# Minibinder substitutions against type IV pilus assembly PilZ

The target is type IV pilus assembly PilZ from Desulfovibrionaceae, possibly a single domain of it.

Target sequence: MTGNKRKSTRVDAGFEAYVTVGDVVIPVATKNISLKGALLEGCDDCLVGTKAELHIPLSPAVRIVTEGEILRAANNETAMIFSEMDELSFTFLHRLVQLNTKDPDAVNEELMEIFEKL

Starting binder: RFRLKWNKKGMAKALFRIMALDFKEAMEDNSGKEISESTLKKYKKMLKLLKKLDPEMAEEFEKMLEEFLQ

Backbone model:
Amino acid sequence: MTGNKRKSTRVDAGFEAYVTVGDVVIPVATKNISLKGALLEGCDDCLVGTKAELHIPLSPAVRIVTEGEILRAANNETAMIFSEMDELSFTFLHRLVQLNTKDPDAVNEELMEIFEKL
Amino acid sequence: RFRLKWNKKGMAKALFRIMALDFKEAMEDNSGKEISESTLKKYKKMLKLLKKLDPEMAEEFEKMLEEFLQ
Repeated sequence: MTGNKRKSTRVDAGFEAYVTVGDVVIPVATKNISLKGALLEGCDDCLVGTKAELHIPLSPAVRIVTEGEILRAANNETAMIFSEMDELSFTFLHRLVQLNTKDPDAVNEELMEIFEKL
Repeated sequence: RFRLKWNKKGMAKALFRIMALDFKEAMEDNSGKEISESTLKKYKKMLKLLKKLDPEMAEEFEKMLEEFLQ
């Protein structure tokens, strides 16, 4: 219960991924993910406040790519808040969260809130 | 504060894809016969938002929904 915030539904989904900062590629894994951010492992050396890209290849033809900012990185937990992704990545992210949640109505409300704030 | 930043076209594409996938799954679950009143209210709410983003895509979904309801 304690991980669930009013503004963001998180699902415990462990995906192999990587973070890029400029030309540097850092293999990571997700510990959880929401429509607005992710908790990662493998990125303790990521600098707080840094803009980075998270790449989650789900299949040969399906990947989520999102830009975000590192909010904290310690104890094999790195928090990233998303700032920009294309429409296809968002569609896949929404589907991923929707399929893994026990509260799909909350996820739909979060979706509507995101689109209402143009 | 962070927000997702997209242009309106990108946002419209994402919303339309989400709506269309959900509609297709709903039709498969009901053998293409009926959509519940609560589900219809959900689509109408999403359509209002889609109209603000891309009226042409909203019209396309409205046509899909109207054709099914007939």

All structures and binding outcomes here were computed, not measured.

## Lys5Gly + Lys13Thr + Leu49Ile

With Lys5Gly + Lys13Thr + Leu49Ile, predicted binding was about the same as for the starting binder. The substitutions fell in the binder's N-terminal loop, first helix and second helix, respectively. Neither sequence could be placed reliably on the target, so there were no contacts to interpret, and the starting binder was kept.

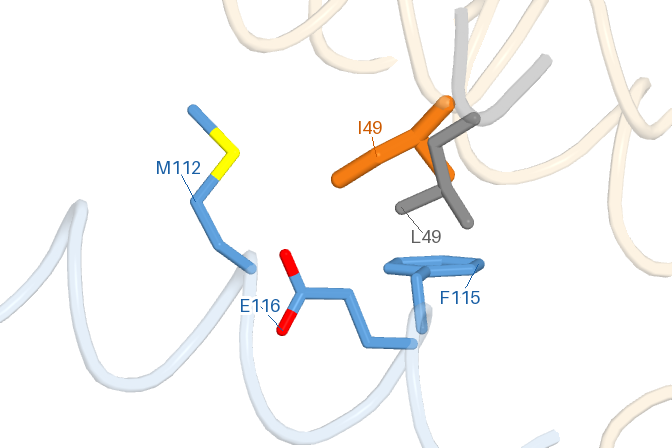
Leu49Ile near target Met112, Phe115 and Glu116, with the old side chain in gray, the new one in orange and target residues in blue. Here and below, any dashes link polar atoms that lie close in one sampled model; only those that persist from model to model count as bonds in the text.

## Met11Ala + Leu49Ile

The Met11Ala + Leu49Ile mutant was predicted to bind better and became the best design so far. The binder now had a credible pose: Ala11 in its first helix lay against target Phe115, while Ile49 in its second met Met112, Phe115 and Glu116. Ile49 had not been enough in the previous mutant, so the small alanine may have let the helix approach Phe115, although neither substitution was tested alone.

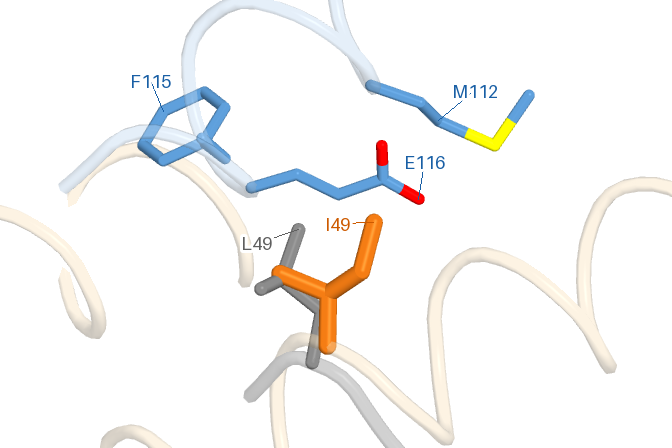
Leu49Ile beside target Met112, Phe115 and Glu116.

## Arg3Val + Ile49Leu

Arg3Val + Ile49Leu left predicted binding essentially unchanged and was not kept. Binder Leu49 still reached target Met112 and Glu116 but no longer Phe115. In the loop, Val3 only grazed the target strand around Ser83, as arginine had. Either hydrophobic isomer seemed acceptable at position 49.

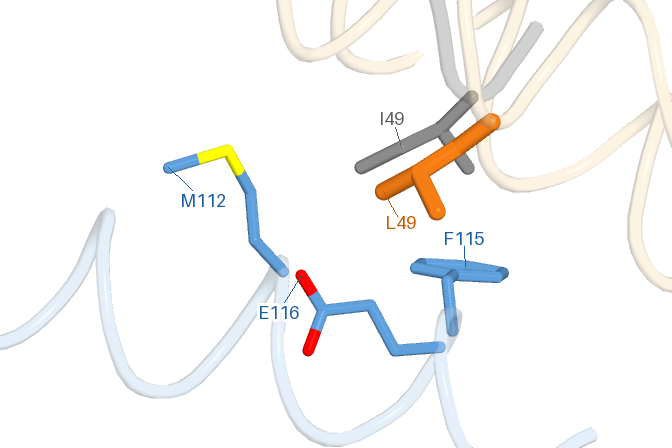
Ile49Leu with target Met112, Phe115 and Glu116.

## Lys5Asn + Trp6Asn + Ala11Met

Predicted binding was weaker for Lys5Asn + Trp6Asn + Ala11Met, which had no reliable pose. Binder Lys5 had formed a salt bridge with target Glu84, and Trp6 had covered Asp86, Glu87, Phe90, Phe115 and Leu118. Asparagine offers neither the charge nor the broad ring, and methionine may have crowded Phe115 where Ala11 had fitted. Any of these could have contributed.

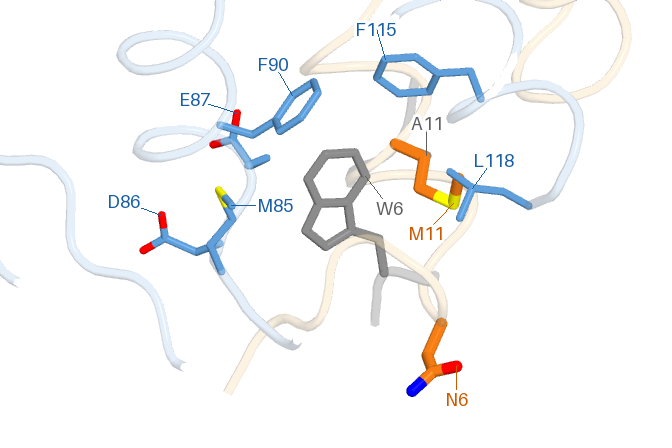
Trp6Asn and Ala11Met laid onto the earlier design's pose, near target Glu87, Phe90, Phe115 and Leu118.

## Phe2Met + Leu4Ile + Leu15Ile

Phe2Met + Leu4Ile + Leu15Ile was predicted to bind worse, again without a trustworthy pose. Binder Phe2 had rested on target Lys36, Phe82 and Ile114, Leu4 on Phe90 and Ile114, and Leu15 on Phe115. All the replacements were hydrophobic, which suggests that shape mattered at one or more of these sites.

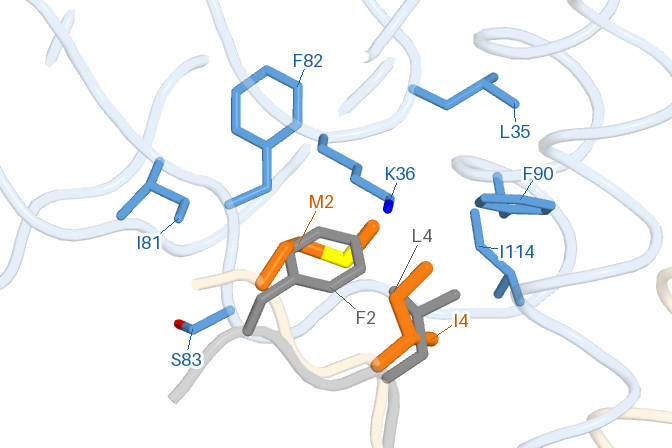
Phe2Met and Leu4Ile near target Lys36, Phe82, Phe90 and Ile114.

## Arg1His + Phe2Ile + Arg17Gln

Arg1His + Phe2Ile + Arg17Gln made no real difference to predicted binding and was set aside. Binder His1 lost arginine's faint contact with target Ser83, and Ile2 only brushed Phe82. In the first helix, Gln17 hydrogen-bonded to target Thr91, where arginine had simply packed. Either that bond offset the losses, or the tip of the loop contributed little.

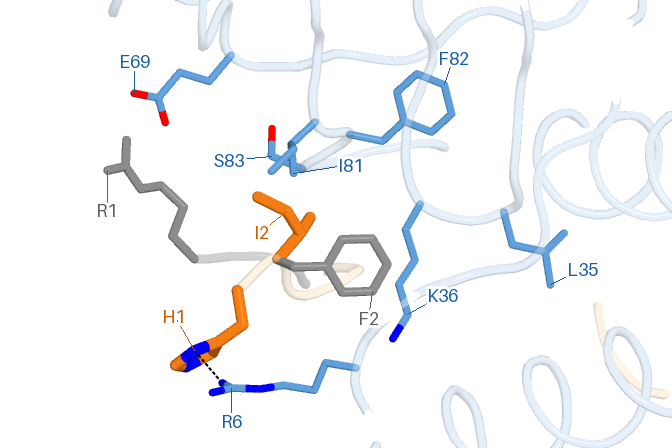
Phe2Ile and Arg1His near target Lys36, Phe82 and Ser83.

## Phe23Leu + Lys45Arg

Predicted binding held level with Phe23Leu + Lys45Arg, so neither was carried forward. Binder position 23 made no lasting target contact with either side chain. Arg45 retained lysine's salt bridge to target Glu109 and its packing on Met112, and added a bridge to Glu116, while binder Lys42 left Asn108. Exposed salt bridges compete with water, which may be why an extra one brought no net gain.

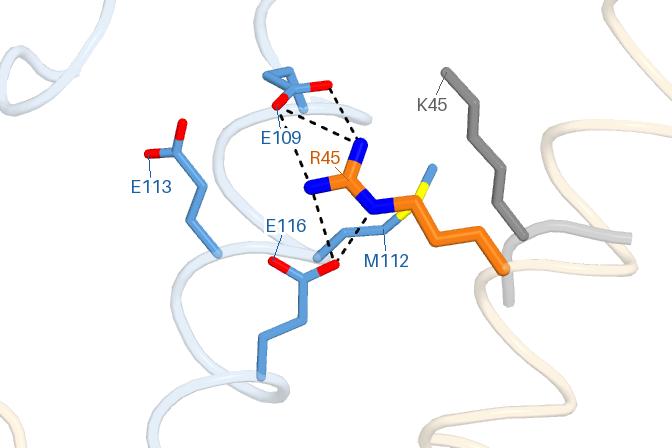
Lys45Arg among target Glu109, Met112, Glu113 and Glu116.

## Ala12Gly + Ser38Lys

Ala12Gly + Ser38Lys gave stronger predicted binding, and both were carried forward. Binder Ser38, in the second helix, had not engaged the target, whereas the longer, positive lysine formed a salt bridge with Asp105. Binder Leu53 also gained contact with target Phe115, though Lys42 left Asn108. The new charge pair is the obvious explanation, but Gly12, despite staying off the target, could have helped indirectly.

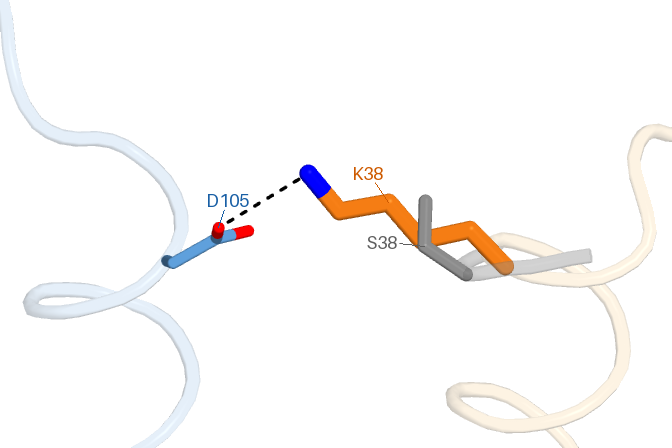
Ser38Lys beside target Asp105.

## Lys45Phe

Lys45Phe on its own weakened predicted binding. The ring kept the contact with target Met112 and added Glu116, but binder Leu53 came away from Phe115. With target Glu109 and Glu116 nearby, this site probably suits a flexible cation such as lysine or arginine better than a rigid, uncharged ring.

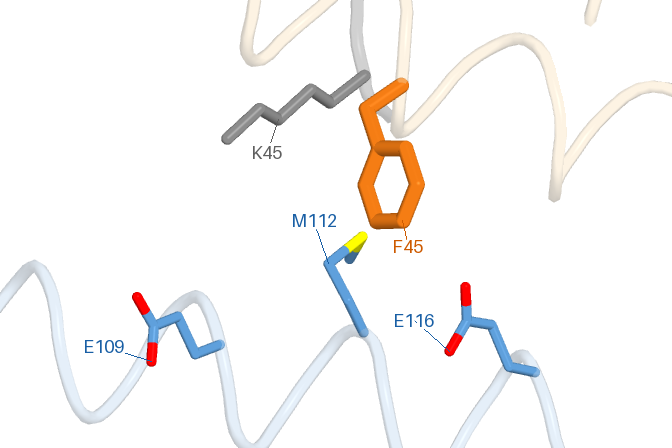
Lys45Phe with target Glu109, Met112 and Glu116.

## Lys13Asp + Leu53Glu

The Lys13Asp + Leu53Glu mutant was predicted to bind far worse, and no dependable pose remained. Binder Leu53 had lain against target Phe115, a poor partner for a carboxylate. Lys13 had only skimmed target Glu87, but aspartate there would bring like charges together. Both substitutions plausibly hurt.

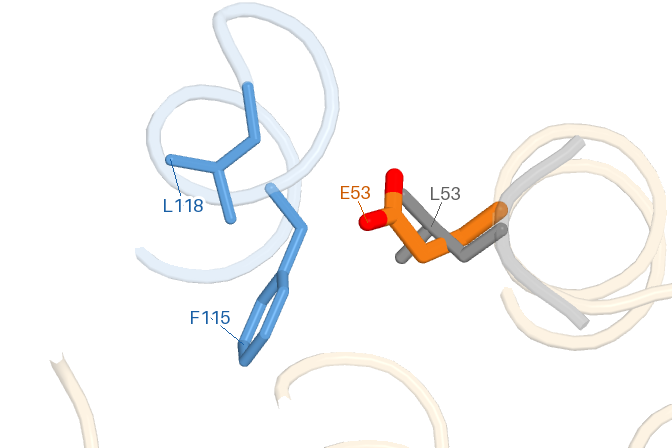
Leu53Glu laid onto the earlier design's pose, near target Phe115 and Leu118.

## Arg3Glu + Glu25Asn + Ile49Gln

Predicted binding fell with Arg3Glu + Glu25Asn + Ile49Gln. Binder position 3 lost its backbone hydrogen bond to target Ser83, neutral Asn25 gave up the salt bridge to Arg95, and polar Gln49 kept Met112 and Glu116 but not Phe115. Binder Lys45 and Met46 also left Met112, and Lys5 stopped packing on Glu84, although Leu4 gained Met85. The losses were too scattered to blame on one substitution.

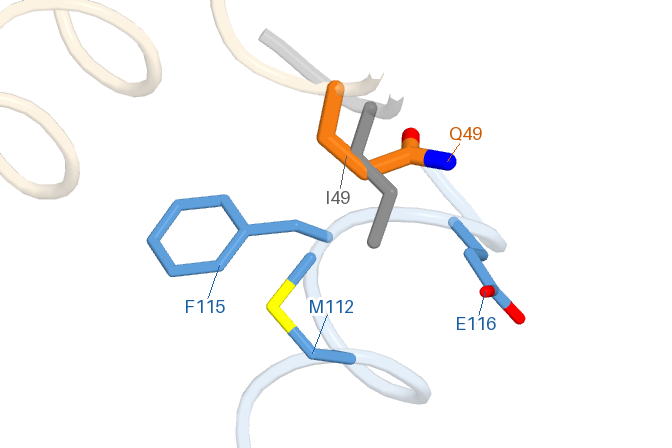
Ile49Gln beside target Met112, Phe115 and Glu116.

## Lys5Asn + Ala11Ile

Lys5Asn + Ala11Ile made predicted binding much weaker, leaving no convincing pose. Binder Lys5 had lain along target Glu84 and Met85, with a backbone hydrogen bond to Met85, and Ala11 had sat against Phe115. A bulky, β-branched isoleucine may not fit there, echoing the methionine mutants. However, both attempts to enlarge Ala11 also carried Lys5Asn, so their effects could not be separated.

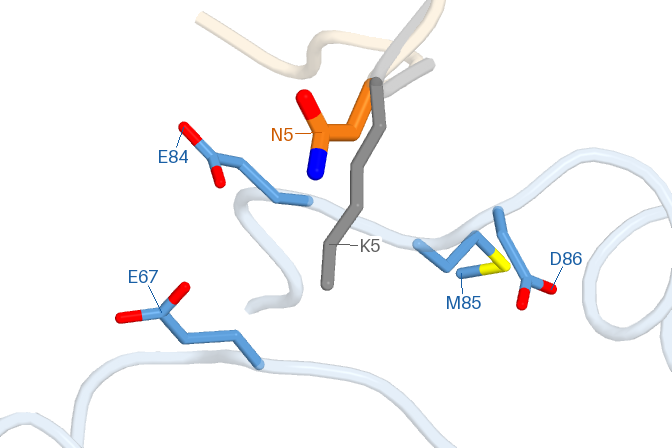
Lys5Asn near target Glu84, Met85 and Asp86.

## Phe2Trp

Phe2Trp was predicted to bind about equally well and was not retained. The larger ring kept target Met85 but exchanged Phe82 and Ile114 for Asp86. Meanwhile, binder Arg3 picked up target Glu84, and Arg17 picked up Leu88. The loop apparently accommodated the bulk by rearranging, without benefiting from it.

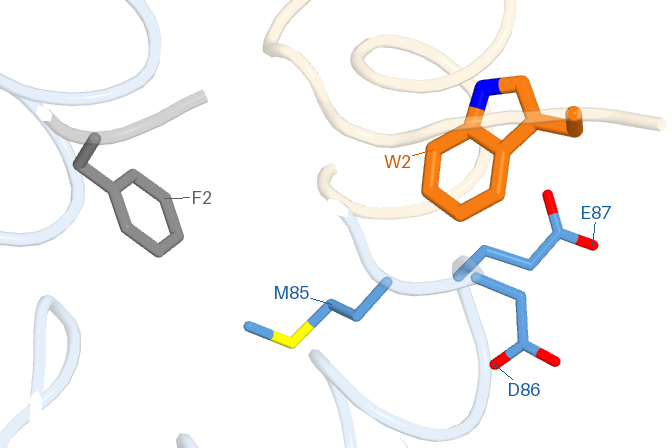
Phe2Trp near target Met85, Asp86 and Glu87, with the old binder laid onto the new pose.

## Leu4Phe + Trp6Tyr + Glu25Asp

Predicted binding was far stronger with Leu4Phe + Trp6Tyr + Glu25Asp, which became the best design so far. Binder Leu4 had touched target Phe90 and Phe115; phenylalanine kept both and extended to Asp86, Glu87 and Leu118. Tyr6 only grazed Asp86, where tryptophan had leaned on Glu87, and Asp25 preserved the salt bridge to Arg95. Binder Phe2 and Arg3 also gained contacts along the target strand. A ring filling the aromatic patch looked the likeliest cause, though this mutant alone could not establish that.

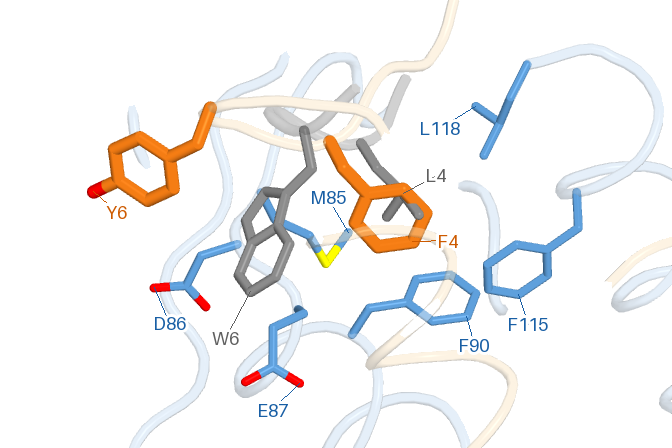
Leu4Phe and Trp6Tyr with target Asp86, Glu87, Phe90, Phe115 and Leu118.

## Arg3Ile + Arg17Glu + Lys42Met

Arg3Ile + Arg17Glu + Lys42Met was predicted to bind worse. Binder Ile3 kept the backbone hydrogen bond to target Ser83 but lost the one to Met85, along with the packing on Glu84, and Phe2 slipped off Ser83 and Glu84. Glu17 gave up arginine's salt bridge to Glu87 and hardly reached Thr91. Met42 met Asn108 as lysine had. Stripping positive charge from a binder facing an acidic surface was probably part of the cost.

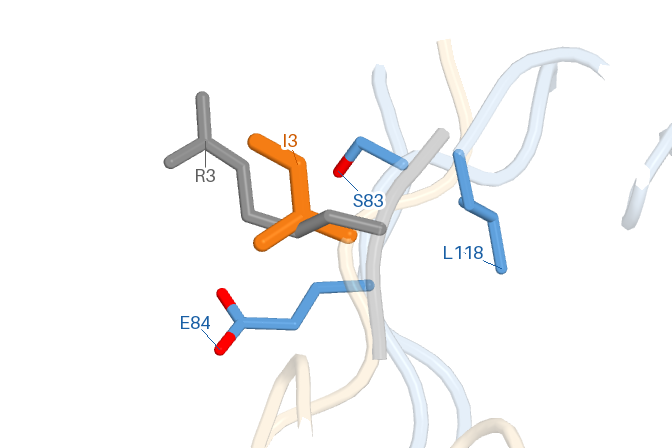
Arg3Ile near target Ser83, Glu84 and Leu118.

## Phe4Leu

Reverting with Phe4Leu alone led to weaker predicted binding. Leucine still touched target Phe90 and Phe115 but no longer Asp86, Glu87 or Leu118. Binder Phe2 also left Glu84, and Lys5 left Asp86. This isolated a contribution from Phe4, whose broad ring seemed both to fill the site and to seat the neighboring loop.

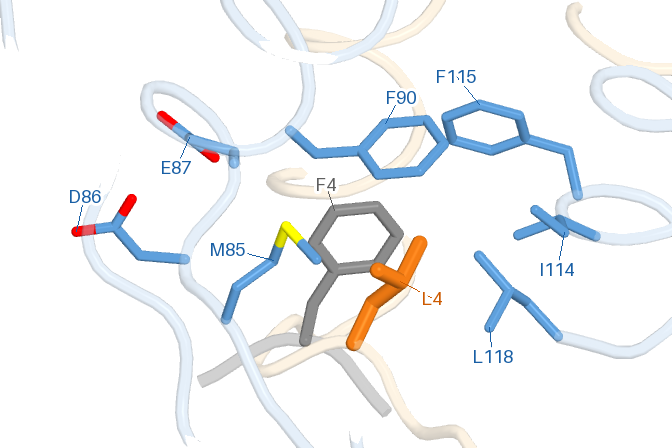
Phe4Leu among target Asp86, Glu87, Phe90, Phe115 and Leu118.

## Asp22Leu

The Asp22Leu mutant was predicted to bind worse. Binder Asp22, in the first helix, had no persistent target contact, whereas leucine packed against His94. Binder Lys42 switched from target Asn108 to a salt bridge with Asp105, Met46 reached Asn108, and Arg17 reached Leu88. These changes were mostly gains and did not explain the outcome.

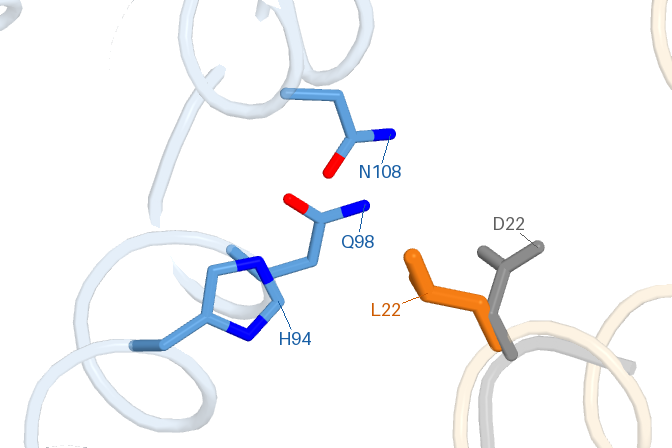
Asp22Leu near target His94, Gln98 and Asn108.

## Arg17Pro

Predicted binding dropped with Arg17Pro. The binder lost this position's salt bridge to target Glu87 and its packing on Thr91, though Leu21 gained contact with Arg95. Proline also lacks a backbone NH and tends to distort helices. Since glutamine had been tolerated in an earlier mutant, the cost may reflect that distortion and the lost reach more than charge alone.

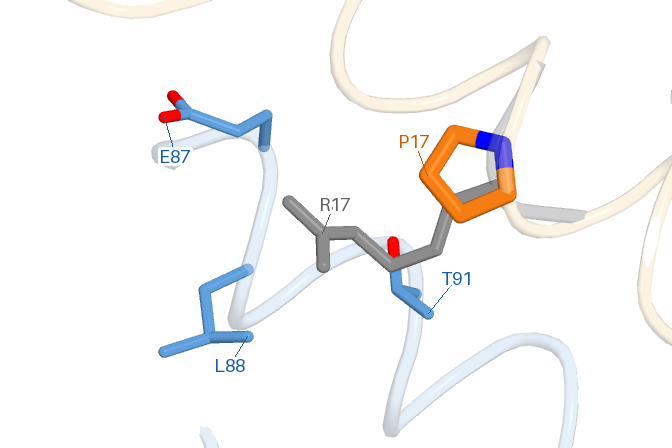
Arg17Pro beside target Glu87, Leu88 and Thr91.

## Gly10Gln

Gly10Gln was predicted to bind better and was kept. Binder Gly10, in the first helix, had only just reached target Glu87. Glutamine packed against that residue and hydrogen-bonded to its backbone, where an amide can supply a partner without adding negative charge. Replacing glycine may also have steadied the helix.

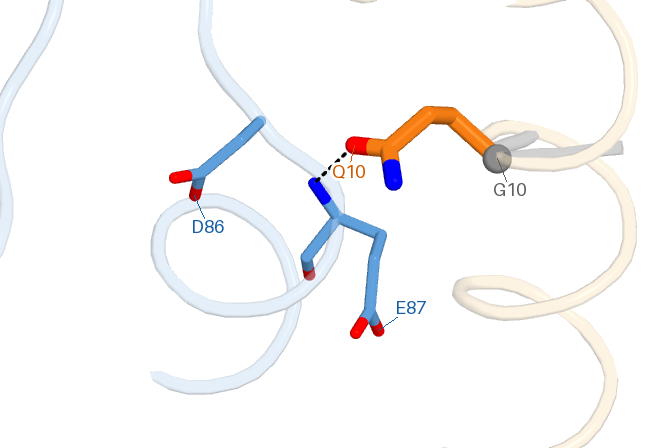
Gly10Gln beside target Asp86 and Glu87.

## The resulting design

The Gly10Gln mutant was the best design overall, with a confidently modelled interface and far stronger predicted binding than the start. It carried Leu4Phe + Trp6Tyr + Gly10Gln + Met11Ala + Ala12Gly + Glu25Asp + Ser38Lys + Leu49Ile.

Final binder: RFRFKYNKKQAGKALFRIMALDFKDAMEDNSGKEISEKTLKKYKKMLKILKKLDPEMAEEFEKMLEEFLQ

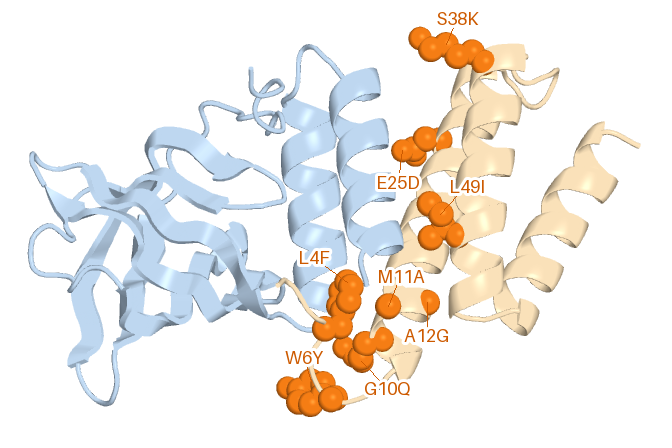
The final complex, with the target in pale blue, the binder in pale orange and side chains that differ from the start as orange spheres.

## What this target wants from a binder

The predictions favor hydrophobic coverage of target Phe90, Met112 and especially Phe115. Binder position 4 did better with phenylalanine than leucine, and position 11 appeared to need a small residue such as alanine. Leu15, Ile49 and Leu53 surrounded Phe115, with leucine also tolerated at 49. Binder Ile18 covered target Phe90, His94 and Leu111, though it was never varied.

Around that core, the models favor a binder loop running along target Ser83 to Asp86, with backbone hydrogen bonds from Arg3 and Lys5. They also favor complementary polar groups: binder Arg3 at target Glu84, Gln10 and Arg17 at Glu87, Lys38 at Asp105, and an acid at position 25 facing Arg95. Position 45 suited lysine or arginine. Many of these preferences rest on combined substitutions and are less certain than those for Phe4 and Gln10.

The predictions argue against proline at binder position 17, phenylalanine at 45 and leucine at 22. More tentatively, they discourage bulk at 11, polar or charged residues at 49 and 53, and acids facing target Glu84 or Glu87. Extra contacts alone did not guarantee stronger predicted binding.